Interviewer: How does the starting antibody Fv sit on its target, the phosphocarrier protein NPr from Pseudomonadota?

Target: MTPTKQKLKIVNIKGLHARASAKLVEVVESFDAEATVSHDGQSANADSIMGLLMLAASNGSIIEVETRGPDADALGHAIAALVADKFGEGD

Starting design: VH: QVQLQQSGPRLVRPSQTLSLTCAISGDSITNSIAIWSWIRQSPSRGLEWLGSTGYSLKWKNDYAVSVKSRITVNPDTSRNQFTLQLNSVTPEDTALYYCARVAIYDSGLSFDYWGQGTLVTVSS VL: QSALTQPASVSGSPGQSITISCTGTSSDVERLYQVSWYQQHPDKAPKVLLYDVSERPSGVSSRFSGSKSGNTASLTISGLQAEDQADYHCSSPADIHTWVFGGGTKLTVL

Designer: Every structure, gain, loss and tie here is computed rather than measured. Numbering runs sequentially along each chain; antibody residues carry VH or VL, and unlabelled residues are NPr's.

CDR-H2 meets Glu29 through VH Ser56, VH Leu57 and VH Lys60. In CDR-H3, VH Ile104 lies against Ala18 and Ile49, and VH Asp106 forms salt bridges with Lys14 and Arg19. The VL loops gather around a hydrophobic helical patch of Met50, Leu53 and Met54.

Interviewer: With VH I104L, would the antibody hold NPr more firmly?

Designer: No, less firmly, the prediction says. VH Ile104 fits against Ala18 and Ile49 while its backbone hydrogen-bonds to Arg19. The leucine cannot be placed reliably, but since it is similarly hydrophobic, isoleucine's shape probably matters.

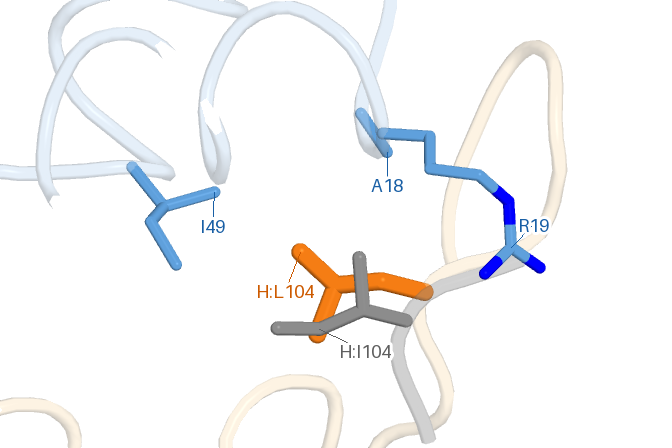
VH I104L near Ala18, Arg19 and Ile49, with the old side chain gray, the new one orange and target residues blue. Throughout, dashed lines are the polar contacts of just the one model drawn; only those that persist from model to model count as bonds in the text.

Interviewer: Might VL Y33V make it a weaker binder?

Designer: Not weaker; predicted stronger, in fact, and this variant becomes the current lead. The CDR-L1 tyrosine touches Leu53, Met54 and Ala56 and hydrogen-bonds to the Leu53 backbone. Valine keeps only Met54, so the contacts alone don't explain the gain.

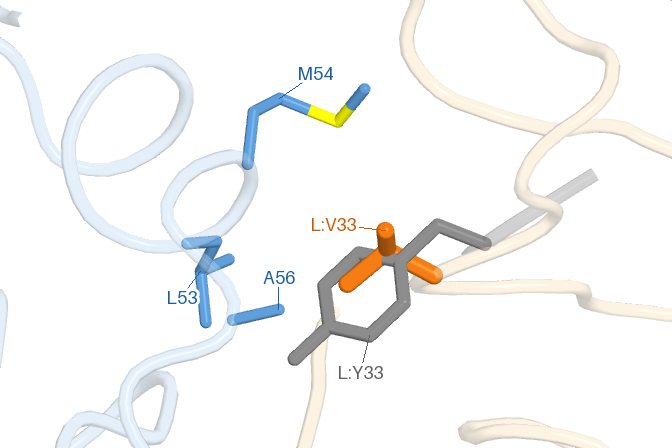
VL Y33V beside Leu53, Met54 and Ala56.

Interviewer: How does VH K60G alter recognition?

Designer: Predicted recognition worsens. VH Lys60 rests against Glu29 and forms a salt bridge with it. Glycine's placement is uncertain, but it has no side chain to do either job, and it may loosen CDR-H2.

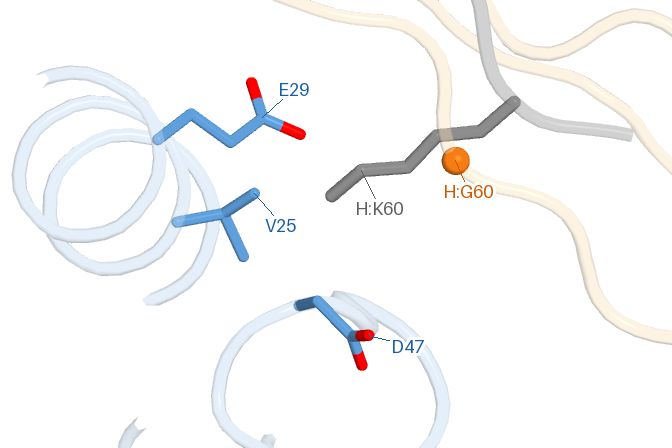
VH K60G with Val25, Glu29 and Asp47.

Interviewer: Is VL R31Y bad news for binding?

Designer: Yes, modelled binding suffers badly. In CDR-L1, VL Arg31 hydrogen-bonds to Gln42 and the Met54 backbone. Tyrosine finds no dependable position, and its rigid ring probably cannot bridge those partners as arginine's flexible chain and broad polar tip do.

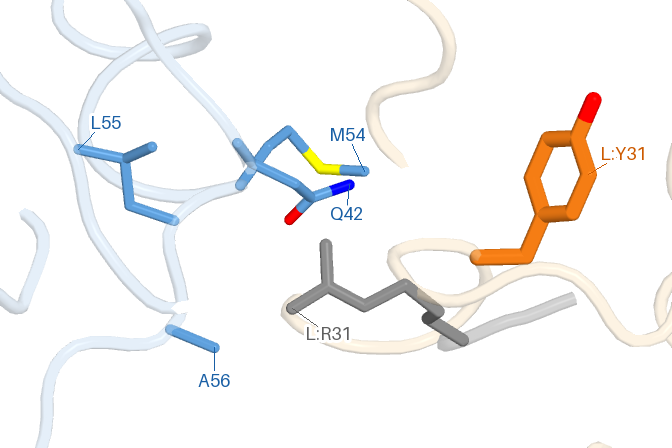
VL R31Y laid onto the earlier design's pose, near Gln42 and Met54.

Interviewer: Would VL R31F give a firmer hold than the current lead?

Designer: No, a far weaker one is predicted. Phenylalanine's position is also unresolved, and its side chain cannot hydrogen-bond to Gln42 or Met54. Both aromatics fare poorly, which suggests that the position needs arginine's reach and donor groups.

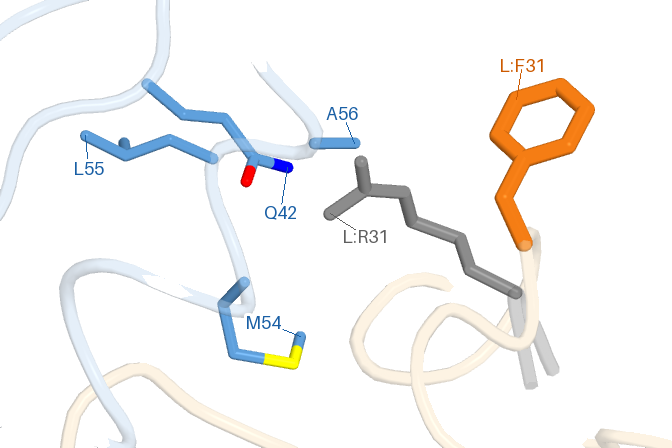
VL R31F near Gln42, Met54, Leu55 and Ala56.

Interviewer: I wonder whether VH L57F + VH G108R weakens the binder.

Designer: Yes, it is computed to be much weaker. VH Leu57 lies along Glu29 and Ser30, its backbone hydrogen-bonded to Glu29, while VH Gly108 in CDR-H3 grazes Ala18. Neither replacement settles clearly. Added bulk may crowd the interface, but I can't assign the loss to either mutation.

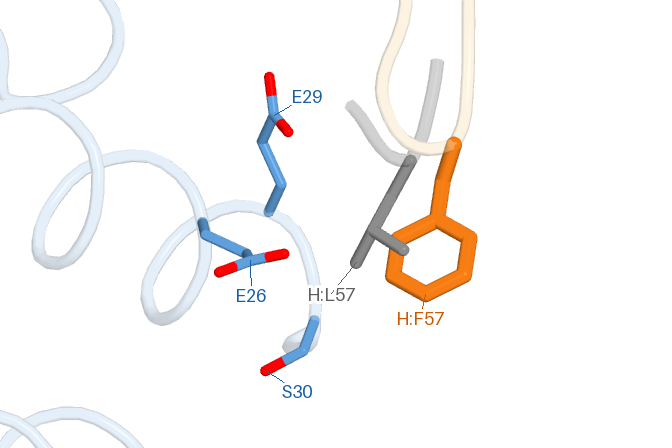
VH L57F laid onto the earlier design's pose, near Glu26, Glu29 and Ser30.

Interviewer: What does VH S56P do to recognition?

Designer: Predicted recognition is essentially unchanged, so serine stays. Its hydrogen bond to Glu29 gives way to proline packing against Val25, and the nonpolar contact may offset the lost polar one.

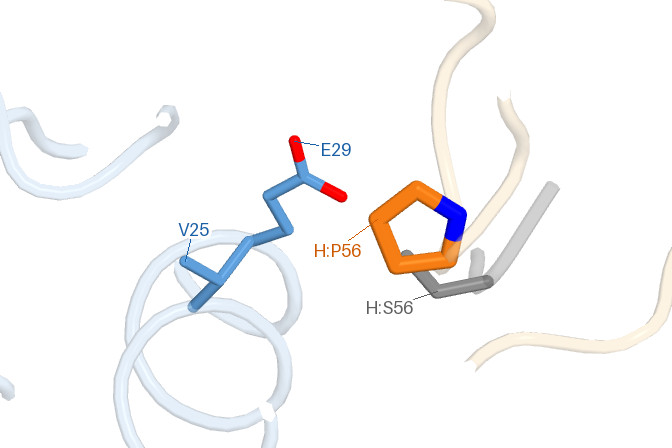
VH S56P beside Val25 and Glu29.

Interviewer: Does VL V33L hurt binding?

Designer: No, the prediction is neutral, and valine stays. Both side chains rest on Met54. Elsewhere, VH Ile33 gains contact with Arg19, without a clear overall benefit. Either aliphatic residue seems adequate at this VL position.

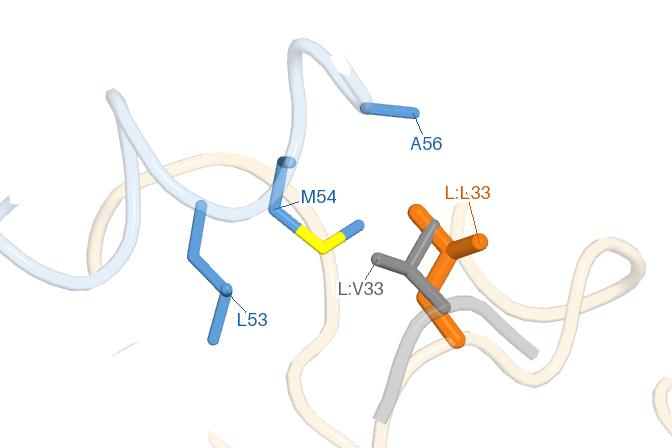
VL V33L with Leu53, Met54 and Ala56.

Interviewer: Would the antibody grip more firmly with VH S56D?

Designer: No, it is expected to grip less firmly. Serine hydrogen-bonds to Glu29, whereas aspartate has no well-defined placement. Since proline gives up that bond harmlessly, the likelier problem is a negative charge near Glu29.

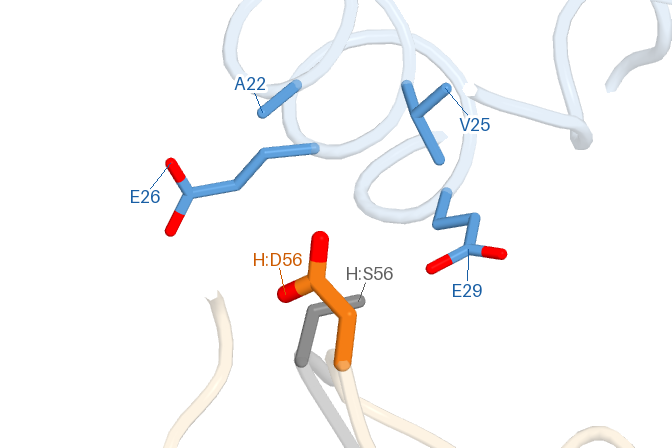
VH S56D near Val25, Glu26 and Glu29.

Interviewer: Does VH I33L + VL I96E make a weaker binder?

Designer: Not weaker; far stronger by prediction, and both mutations join the current lead. VL Ile96 in CDR-L3 only brushes Met50 by this stage. Glutamate there hydrogen-bonds to the side chain and backbone of Asn45, and its own backbone bonds to Ser48. In CDR-H1, VH Ile33 has no consistent contact, and leucine just reaches Ala22. The new polar bonds are a plausible cause, though neither mutation is tested alone.

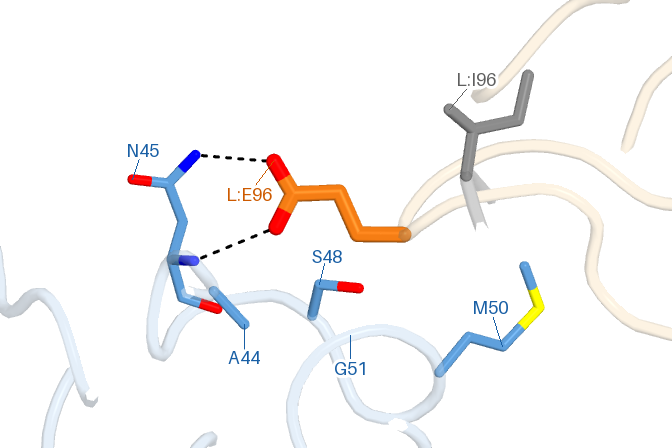
VL I96E with Asn45, Ser48 and Met50.

Interviewer: How does VH Y105L change the way it recognises NPr?

Designer: Modelled recognition improves, and the leucine is carried forward. Both residues merely skim Ala18 and Arg19 from CDR-H3, so the contacts offer no explanation.

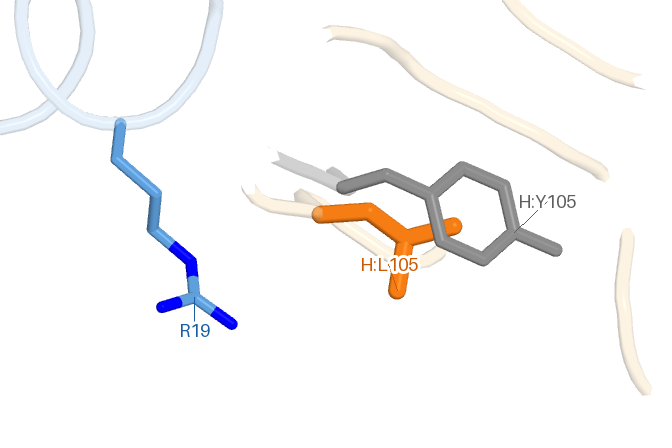
VH Y105L beside Arg19.

Interviewer: Frankly, is VH K60L + VH L105Q bad news?

Designer: Yes, predicted binding suffers. VH Lys60 has its Glu29 salt bridge and now a hydrogen bond to the Asp47 backbone; leucine only grazes those residues and Val25. VH Gln105 stays as peripheral as the leucine it replaces. VH Ser56 and VH Leu57 also lose their bonds to Glu29, and VL Glu96 its bond to the Asn45 side chain. Removing the charge may unsettle CDR-H2, but the mutations' effects aren't separated.

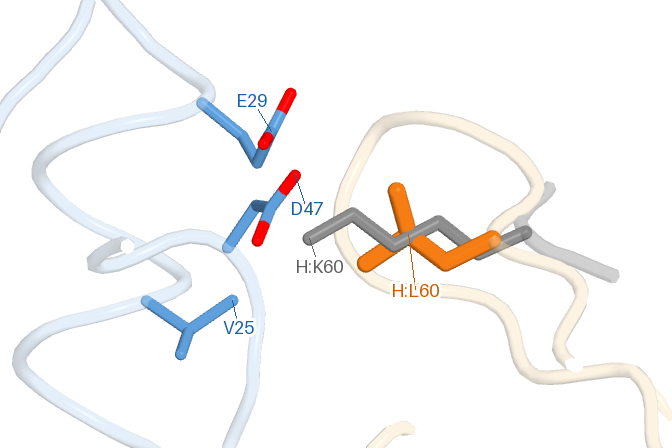
VH K60L with Val25, Glu29 and Asp47.

Interviewer: Would VH L57G + VH S107Y tighten the hold?

Designer: No, the computed hold is far weaker. VH Leu57 covers Glu26, Glu29 and Ser30, and glycine keeps no lasting contact. In CDR-H3, VH Ser107 lightly touches His17, Ala18 and Leu53, whereas tyrosine leans on Lys14. Salt bridges form from VH Lys58 to Glu29 and from VH Asp106 to Arg19, but VH Ser56 and VH Lys60 lose their bonds to Glu29. The gains apparently cannot repay the disruption of CDR-H2, though either mutation could contribute.

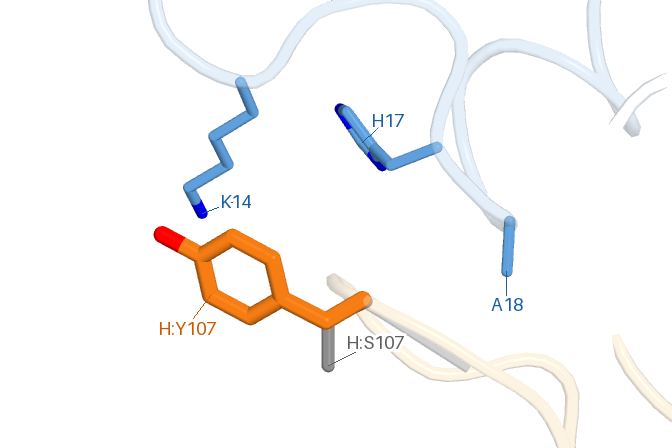
VH S107Y near Lys14, His17 and Ala18.

Interviewer: Might VH G54R + VL P93I weaken it?

Designer: No, it is predicted to bind more strongly, and this becomes the current lead. VH Gly54 makes no stable contact, while arginine reaches from CDR-H2 to Ile49. In CDR-L3, isoleucine keeps proline's contacts with Met50 and Met54 and adds Leu53, which VL Val33 now meets too. Fuller hydrophobic coverage may explain the pair's gain, even though VH Lys60 loses its Glu29 contacts and its bond to the Asp47 backbone.

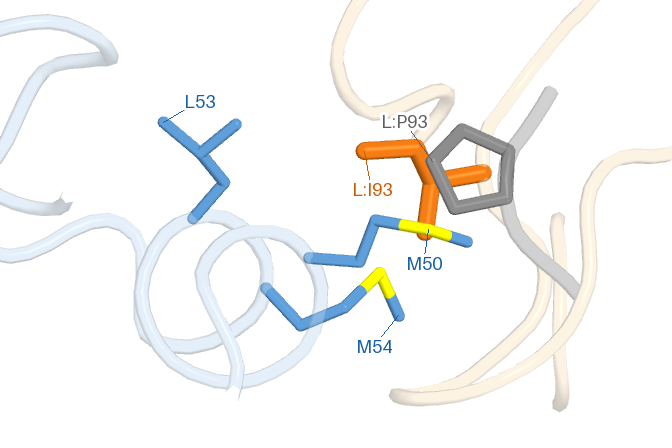
VL P93I with Met50, Leu53 and Met54.

Interviewer: How does VL V33Y + VL W99Q affect recognition?

Designer: Computed recognition is about the same, so neither is kept. Tyrosine retains valine's Met54 contact and trades Leu53 for a hydrogen bond to Gln42. In CDR-L3, glutamine lies against Met50 as tryptophan does. Elsewhere, VH Asp106 loses its backbone bond with Arg19, VH Leu109 its Ile49 contact, and VL Arg31 its bond to Met54. The tie could hide opposing effects.

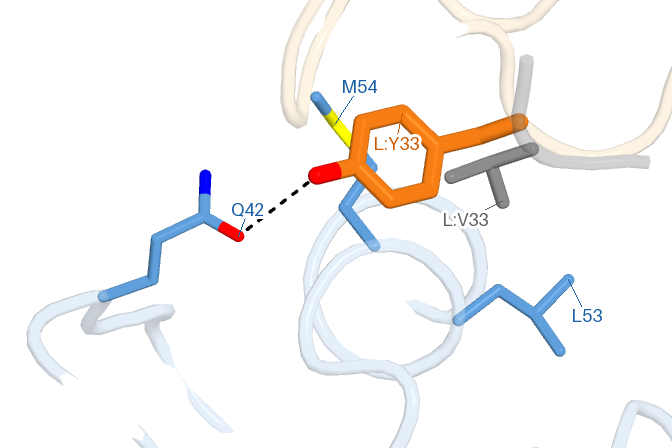
VL V33Y beside Gln42, Leu53 and Met54.

Interviewer: Is VL I93Y + VL E96V trouble for binding?

Designer: Yes, binding is expected to fall. Tyrosine keeps isoleucine's contacts with Leu53 and Met54 but misses Met50, and VL Val33 slips off Leu53. VL Val96 makes no persistent contact, so the glutamate's bonds to the Asn45 backbone and Ser48 disappear. Either the packing or the polar losses could be responsible.

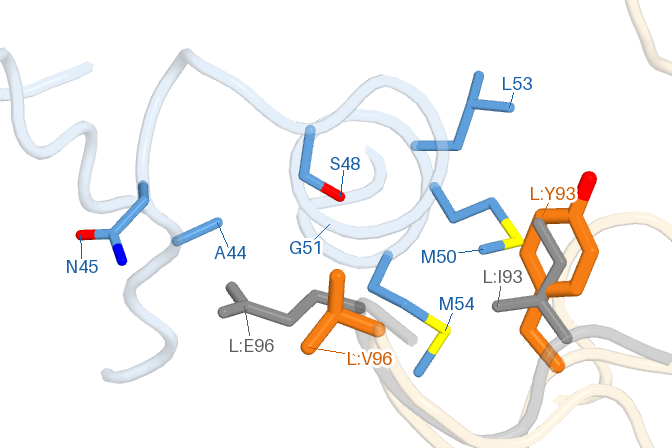
VL I93Y + VL E96V near Asn45, Ser48, Met50, Leu53 and Met54.

Interviewer: With VH R54Y + VH K60Y, would it hold on more firmly?

Designer: No, much less firmly in the prediction. VH Arg54's packing against Ile49 gives way to a glancing contact with Asp47. VH Lys60 rests on Asp47, while its replacement packs against and hydrogen-bonds to Glu29. VH Asp106 gains a backbone bond to His17, but VH Ser56 and VH Leu57 lose their Glu29 bonds, and the latter leaves Glu26. Together, the rings may displace CDR-H2.

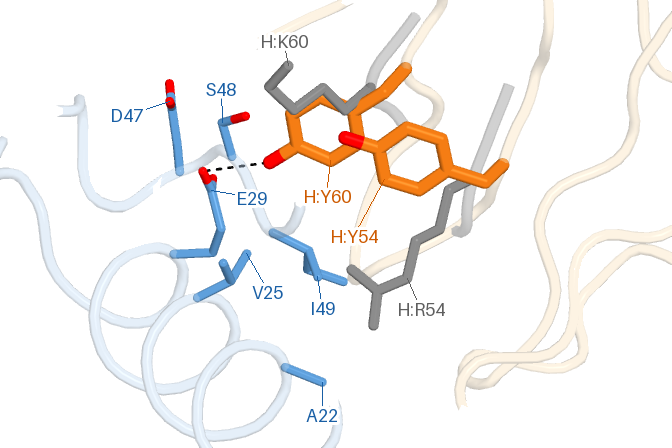
VH R54Y + VH K60Y near Glu29, Asp47 and Ile49.

Interviewer: Which variant comes out best overall?

Designer: The one carrying VH I33L + VH G54R + VH Y105L + VL Y33V + VL P93I + VL I96E. It is predicted to bind far better than the start, with a confidently modelled interface.

Its sequence: VH: QVQLQQSGPRLVRPSQTLSLTCAISGDSITNSLAIWSWIRQSPSRGLEWLGSTRYSLKWKNDYAVSVKSRITVNPDTSRNQFTLQLNSVTPEDTALYYCARVAILDSGLSFDYWGQGTLVTVSS VL: QSALTQPASVSGSPGQSITISCTGTSSDVERLVQVSWYQQHPDKAPKVLLYDVSERPSGVSSRFSGSKSGNTASLTISGLQAEDQADYHCSSIADEHTWVFGGGTKLTVL

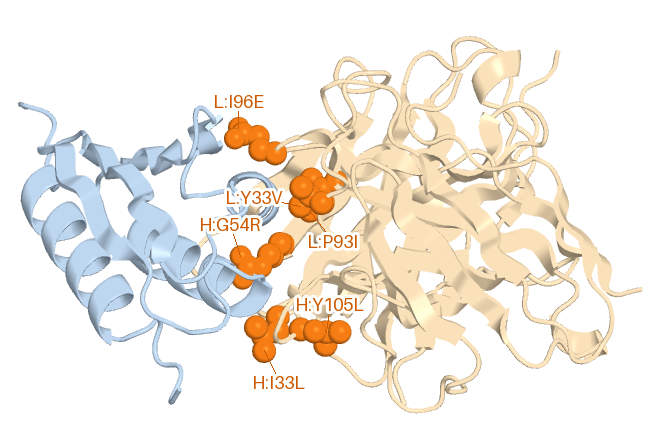
The whole final complex, with NPr pale blue, the antibody pale orange and side chains that differ from the start as orange spheres.

Interviewer: What does NPr want from a binder?

Designer: The predictions favor aliphatic side chains over its hydrophobic helices: VH Ile104 on Ala18 and Ile49, VH Leu109 alongside it, VL Ile93 across Met50, Leu53 and Met54, and valine or leucine at VL position 33. Around that core, they favor long polar residues: VL Arg31 bonding to Gln42 and the Met54 backbone, VL Glu96 at Asn45 and Ser48, and VH Arg54 reaching Ile49. Support for VL Ile93, VL Glu96 and VH Arg54 comes only from paired mutations. The best variant also keeps VH Asp106 paired with Lys14, and VH Ser56 and VH Leu57 bonded to Glu29.

They disfavor aromatics at VL position 31, leucine at VH position 104, aspartate at VH position 56 and combinations that disturb CDR-H2 around Glu29. Every variant replacing VH Lys60 fares worse, so they favor lysine there too, even though its salt bridge is absent from the best variant.